Target, a bacterial DUF2200 domain-containing protein: MAGHRIFGTPVAAVYPHYLAKVERKGHTKAELDTVIEWLTGFDDRALAQHLADETSFEDFFAAAHLNPNAPLITGVICGVRIEELEDPLMRQIRYLDKLVDEVAKGRPMAKVLRTT

Starting design, a 65-residue minibinder: MSELEKMAIEIMKMLPADKAFPFWTYFLRYIDQNPSDEEIEKFLKEHRKKAEENKKAYEEFLDSL

Here is the predicted structure of the unmutated complex.
């Protein structure tokens, strides 16, 4: 599977870049962690432990209880339409990337955290 | 962690943290096209070289994505 070759990447290797993106736009670590935790079902302690353990994206999402509203995250990130992705793990990573982008753009948290 | 994953992480470390995000999303777009391991290695070597030769121009390229 095409995306498999990079899914051993630790989330902690990418997390500082998510944080920098939102902070450059005047948003906070708390907002970033909120969207990660909404998506994955992790709490603050679990997220911190995965970062400290350098948990891979593959293992991170395998351990997650993906929010049942995650499929409401649609649209384009970097030229890719999320709902058209076939690989579940690539799609989950792109859900996270999309939420990070929305926080950075100042989308209200009530709209970022999808509800029915 | 594979050698290709290490190469990608090294490029992200070379960039300002906020420019590494567009690199990450761009790299994932390339991976989604199902390139061979040889093609991925060539991609990463080319982009590392571009970032080393003129970091500001490379960051502007990433901003255009």
């Amino acid at each position: 599977m095409a995306g498999h070759r990079i899914f051993g990447t630790p989330v902690a290797a990418v997390y500082p870049h998510y944080l920098a993106k939102v902070e450059r736009k005047g948003h906070t670590k708390a907002e970033l962690d909120t969207v990660i935790e909404w998506l994955t079902g992790f709490d603050d302690r679990a997220l911190a432990q995965h970062l400290a353990d350098e948990t891979s994206f593959e293992d991170f999402f395998a351990a997650a209880h993906l929010n049942p509203n995650a499929p409401l995250i649609t649209g384009v990130i970097c030229g890719v339409r999320i709902e058209e992705l076939e690989d579940p793990l690539m799609r989950q990573i792109r859900y996270l990337d999309k939420l990070v982008d929305e926080v950075a753009k100042g989308r209200p948290m009530a709209k970022v955290l999808r509800t029915t | 962690m594979s050698e290709l994953e290490k190469m990608a992480i090294e490029i992200m470390k070379m960039l300002p943290a906020d420019k590494a995000f567009p690199f990450w999303t761009y790299f994932l777009r390339y991976i989604d096209q199902n390139p061979s391991d040889e093609e991925i290695e060539k991609f990463l070597k080319e982009h590392r070289k571009k970032a080393e030769e003129n970091k500001k121009a490379y960051e502007e390229f990433l901003d255009s994505l």

The site combined the target's N-terminal loop (R5 to P10), a helix bearing V14, H17, Y18, K21 and R24, a loop around C78, and a helical stretch from M90 to D101. The binder met it mainly with helix 2, flanked by helix 1 and the start of helix 3. All structures and binding effects described here were predicted by computation, and none was measured.

Trial 1 made the binder mutation R29I, which was predicted to be deleterious relative to the starting design. R29, in helix 2, had hydrogen-bonded to the backbone of target C78 and lain against C78 and V80. The variant could not be placed reliably on the target. Isoleucine is shorter and has no side-chain donor, so it probably gave up that hold on the loop.

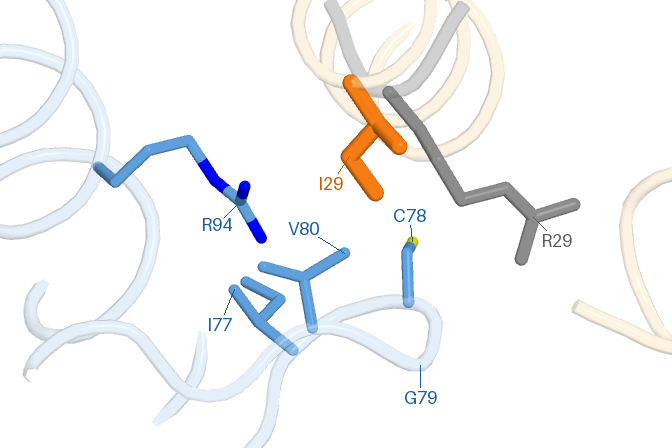
R29I beside target I77, C78, G79, V80 and R94, with the old side chain gray, the new one orange and target residues blue. Here and below, any dashes link polar atoms that lie close in one sampled model; the text counts only contacts that most of the models share.

Trial 2, I9H in helix 1, was predicted to be deleterious. Binder I9 had rested on target T9 and A13. No dependable complex emerged, but a polar ring may suit these small residues less well than an aliphatic side chain.

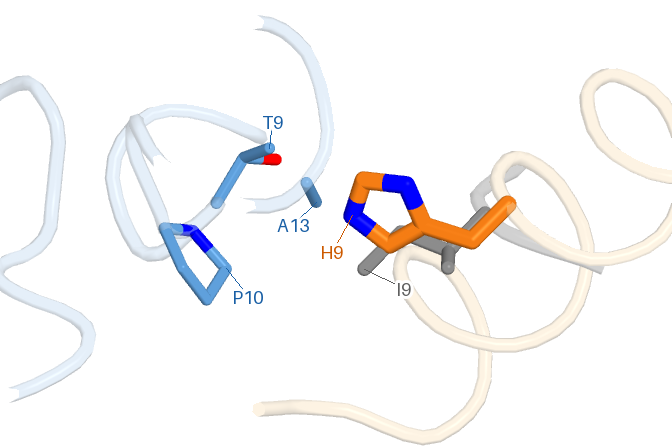
I9H with target T9, P10 and A13.

Trial 3 combined A20E and L28Y in helix 2, with a deleterious predicted effect. Binder A20 had sat against target H17, and binder L28 among target I6, M90 and R94. Either larger side chain could have crowded its surroundings, but the binding mode was uncertain and this trial did not separate them.

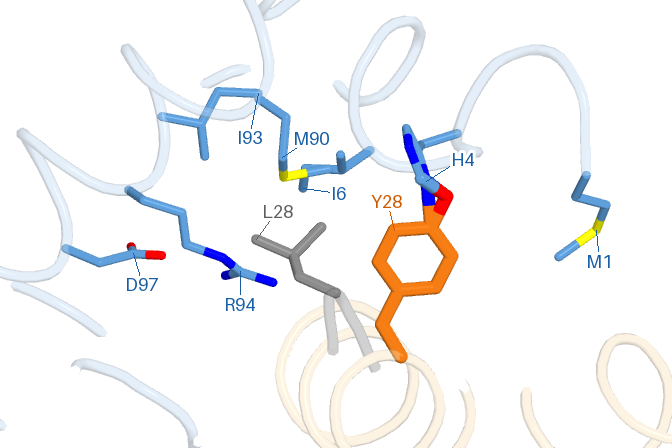
L28Y among target residues including I6, M90, I93 and R94.

In trial 4, T25Y was predicted to be deleterious. Binder T25, midway along helix 2, had contacted target C78 and D97. A rigid aromatic ring may fit poorly between them, although there was no trustworthy model to confirm it.

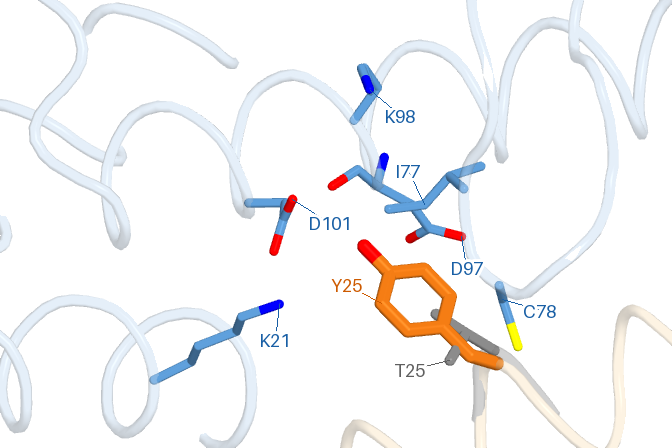
T25Y near target I77, C78, D97 and D101.

Trial 5 paired W24M with S36P and was predicted to be deleterious, leaving the starting design as the running best. Binder W24 had nestled against target T9, V14 and F57 while hydrogen-bonding to D97, whereas the binder's loop residue S36 only grazed target R5. The variant's placement was unresolved. Methionine supplies neither the broad indole surface nor its NH, a plausible cost, but proline could also have distorted the loop.

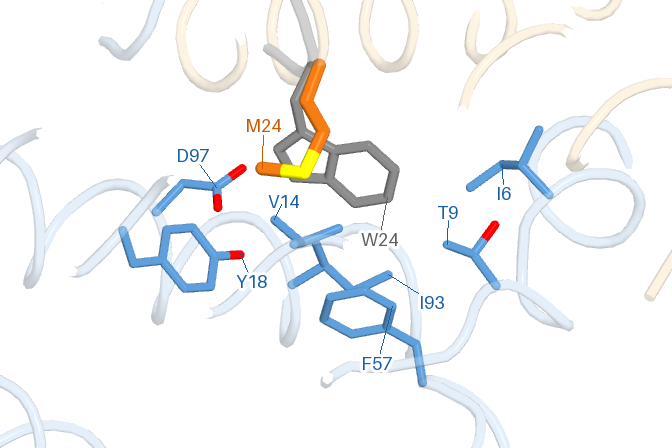
W24M, laid onto the earlier design's pose, with target T9, V14, Y18, F57 and D97.

Trial 6 introduced K13N, which was predicted to be strongly beneficial and gave a new running best. Binder K13, in helix 1, had made no lasting contact, while asparagine hydrogen-bonded to target H17. The short, neutral amide probably met the imidazole more readily than a long, mobile lysine could. Elsewhere, binder W24 gained a hydrogen bond to target Y18 and lost contact with T9, and binder T25 and I31 picked up target I77 and M90, respectively.

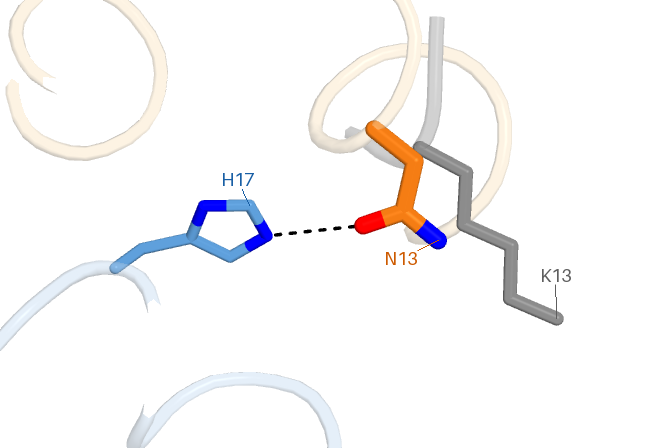
K13N and target H17.

For trial 7, I9V with A20R, the prediction was strongly deleterious. No reliable arrangement was found. Valine may have thinned binder I9's contact with target T9 and A13, and arginine may have been too bulky where alanine had met target H17. Their shares of the loss were unknown.

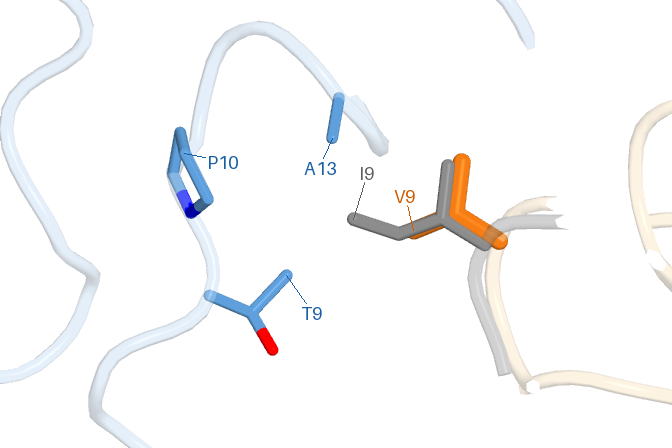
I9V beside target T9, P10 and A13.

Trial 8, A20G, was predicted to be beneficial and joined K13N in the running best. Without its methyl group, binder position 20 only brushed target H17. Binder M12 gained contact with target V14, while binder F21 lost contact with target I77. Glycine usually costs a helix some stability, so the gain suggested that extra room near H17 let the neighboring side chains settle better.

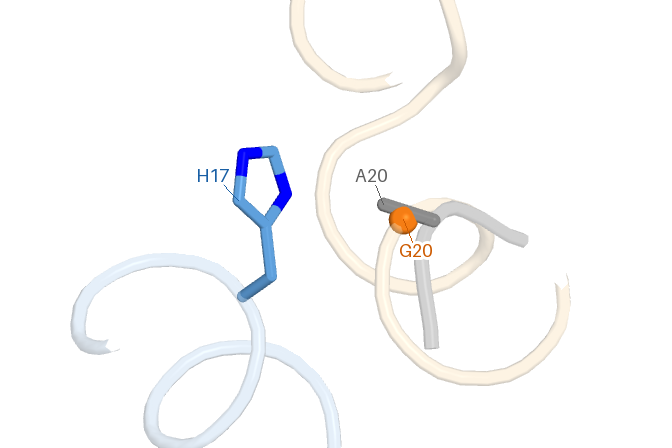
A20G next to target H17.

Trial 9 tested L65Q at the binder's C-terminus. It was predicted to be neutral and was not kept. Leucine had leaned on target C78, whereas glutamine only skimmed C78 and G79. Binder T25 gained contact with C78, perhaps compensating, and binder P35 lost its backbone hydrogen bond to target R5.

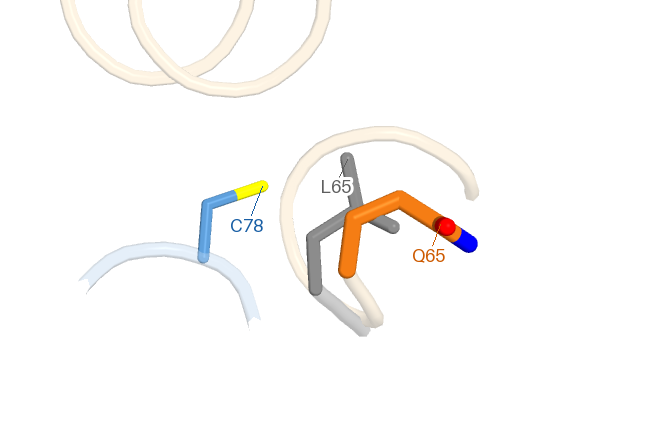
L65Q with target C78.

G20E, in trial 10, was predicted to be strongly deleterious. Binder G20 had scarcely touched target H17, and the glutamate variant had no credible docked structure. With glycine favored over alanine, and the earlier pairs containing glutamate or arginine both disfavored, lack of space was the simplest inference.

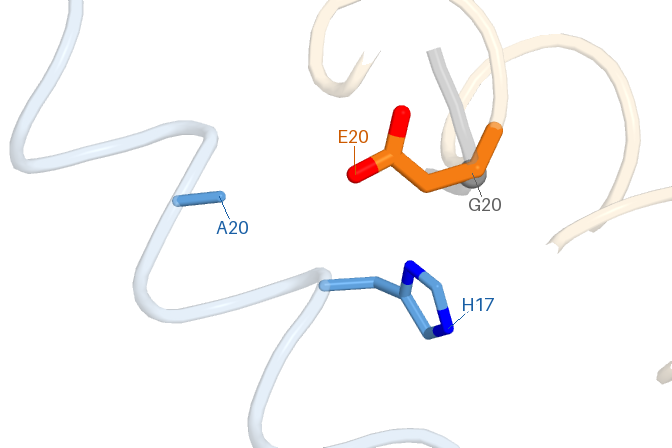
G20E near target H17 and A20.

Trial 11 made M12E in helix 1, and its predicted effect was strongly deleterious. Binder M12 had covered target V14 and H17. The new contacts could not be established, but replacing a flexible nonpolar side chain with a partly buried charge would be expected to be costly.

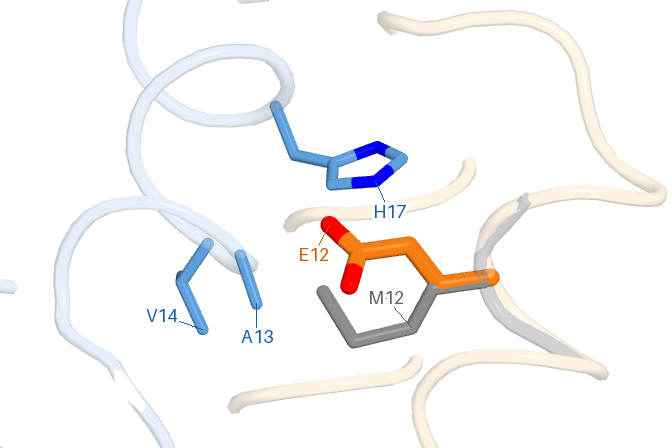
M12E, laid onto the earlier design's pose, with target A13, V14 and H17.

Trial 12, I40E in helix 3, was predicted to be neutral and was set aside. Binder I40 had lain against target R5, while glutamate formed a salt bridge with R5 and a hydrogen bond to target H4. Binder E5 also gained a salt bridge to R5, but lost its hydrogen bonds to the backbone of target G8 and T9. The gains and losses may have cancelled.

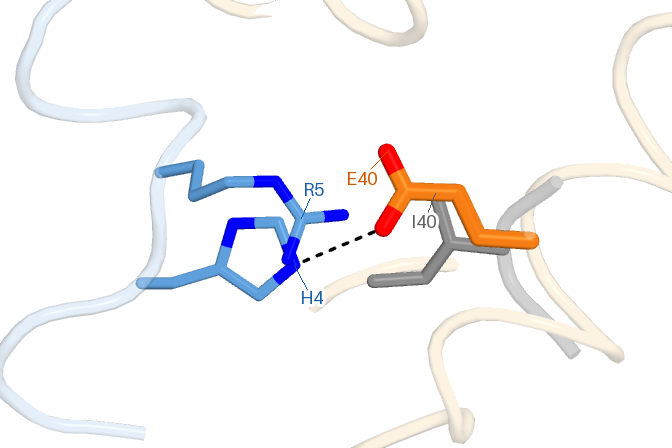
I40E with target H4 and R5.

In trial 13, K6R and P22D together were predicted to be beneficial, and both were carried forward. Binder position 6 had no persistent target contact before or after. Position 22, in helix 2, went from none to a salt bridge with target K21, which binder D18 now also touched. The hydrogen bond from binder W24 to target Y18 and the contact of binder I31 with target M90 were lost. The new charge pair, or removal of a helical proline, could explain the gain, but neither mutation was tested alone.

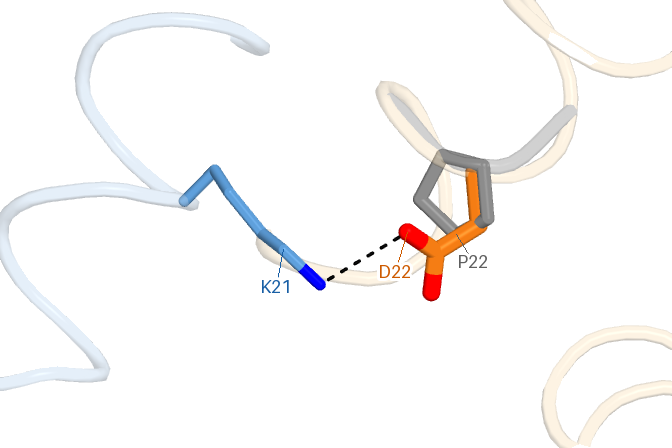
P22D and target K21.

Trial 14, D18G, gave a neutral prediction and was not retained. Binder D18, early in helix 2, had lain along target K21 and R24, which glycine hardly reached. Binder I31 regained target M90. The aspartate's contacts appeared dispensable.

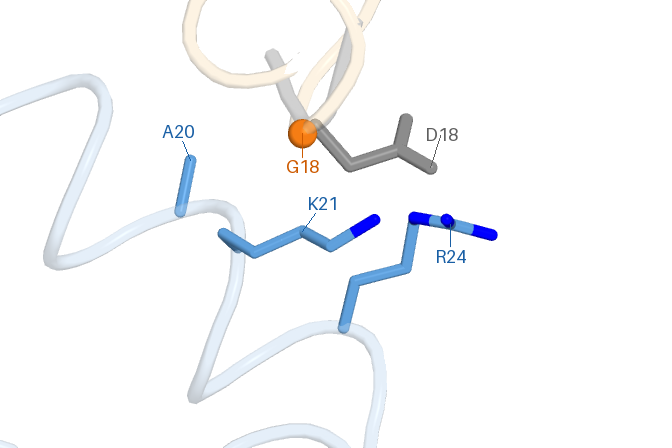
D18G beside target A20, K21 and R24.

Trial 15 placed D37W in helix 3. It was predicted to be neutral, and the running best stood. Tryptophan kept the aspartate's contact with target R5 but lost the salt bridge. New hydrogen bonds, from binder E5 to the backbone of target F7 and from the backbone of binder A17 to target H17, may have offset this.

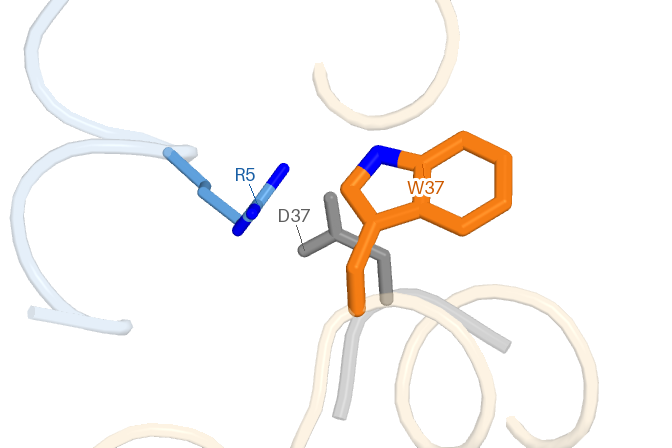
D37W with target R5.

T25K was predicted to be neutral in trial 16 and was not adopted. Like threonine, lysine touched target I77 and hydrogen-bonded through its backbone to target R94. It traded contact with target D97 for C78 and a salt bridge to D101, while binder R29 lost its hydrogen bond to C78. Flexibility may explain why lysine was tolerated where tyrosine had not been.

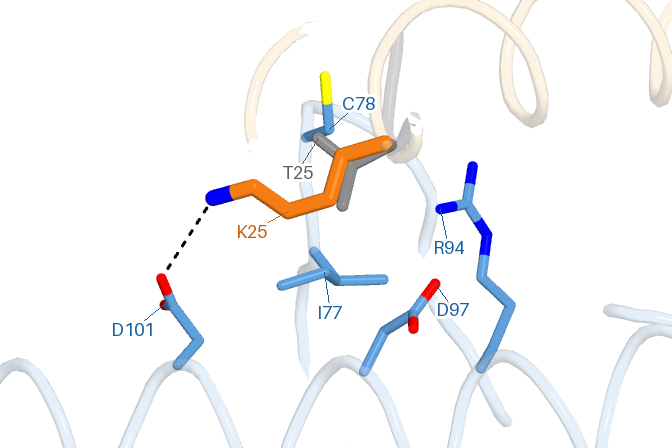
T25K among target I77, C78, R94, D97 and D101.

Trial 17, H47N in helix 3, was predicted to be neutral and was dropped. Neither side chain engaged the target consistently, in keeping with the lack of effect.

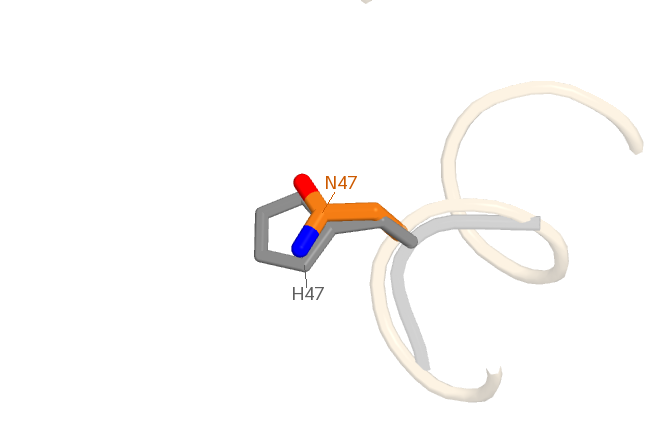
H47N, with no target residue close enough to be drawn.

Trial 18 applied L65Q to the running best that now held K6R and P22D. The prediction was again neutral, and leucine stayed. Contact with target C78 loosened as before, and binder N34 gained contact with target A2. The terminal side chain seemed to matter little in either background.

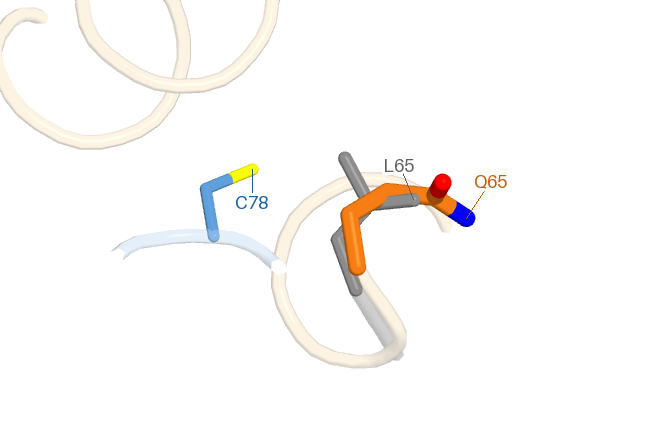
L65Q beside target C78.

The best design overall came from trial 13 and carried K6R, K13N, A20G and P22D, together predicted to be strongly beneficial relative to the start.

Final design: MSELERMAIEIMNMLPADKGFDFWTYFLRYIDQNPSDEEIEKFLKEHRKKAEENKKAYEEFLDSL

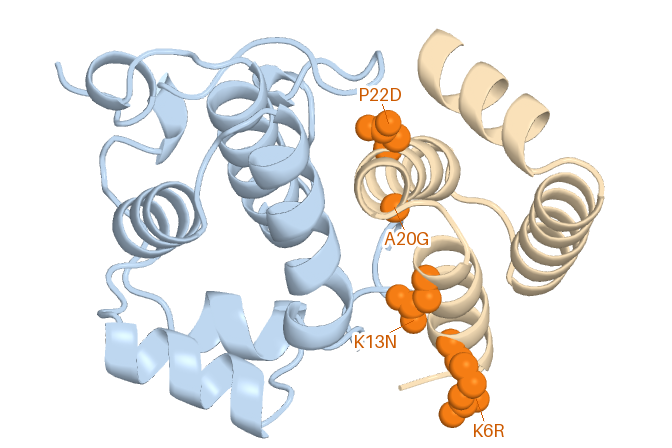
The whole final complex, with the target pale blue, the binder pale orange and the side chains that differ from the start as orange spheres.

The predictions favored a binder whose helix 2 presented a largely hydrophobic face: F21 against target Y18, K21 and V100, W24 against target T9, V14 and F57 with a hydrogen bond to D97, and F27, L28 and I31 around target I6. This picture rested mainly on modelled contacts, since none of these positions was mutated alone. Single mutations supported nonpolar side chains at binder positions 9 and 12, a short hydrogen-bonding amide at 13 and glycine at 20 beside target H17, and arginine at 29 to reach the backbone of target C78. Aspartate at binder position 22, facing target K21, was favored in company with K6R.

The predictions disfavored histidine at binder position 9, glutamate at 12 or 20, tyrosine at 25 and isoleucine at 29. Positions 18, 37, 40, 47 and 65 tolerated the mutations tried, and added salt bridges at 25 and 40 brought no predicted gain where hydrogen bonds to the target's backbone were lost alongside them.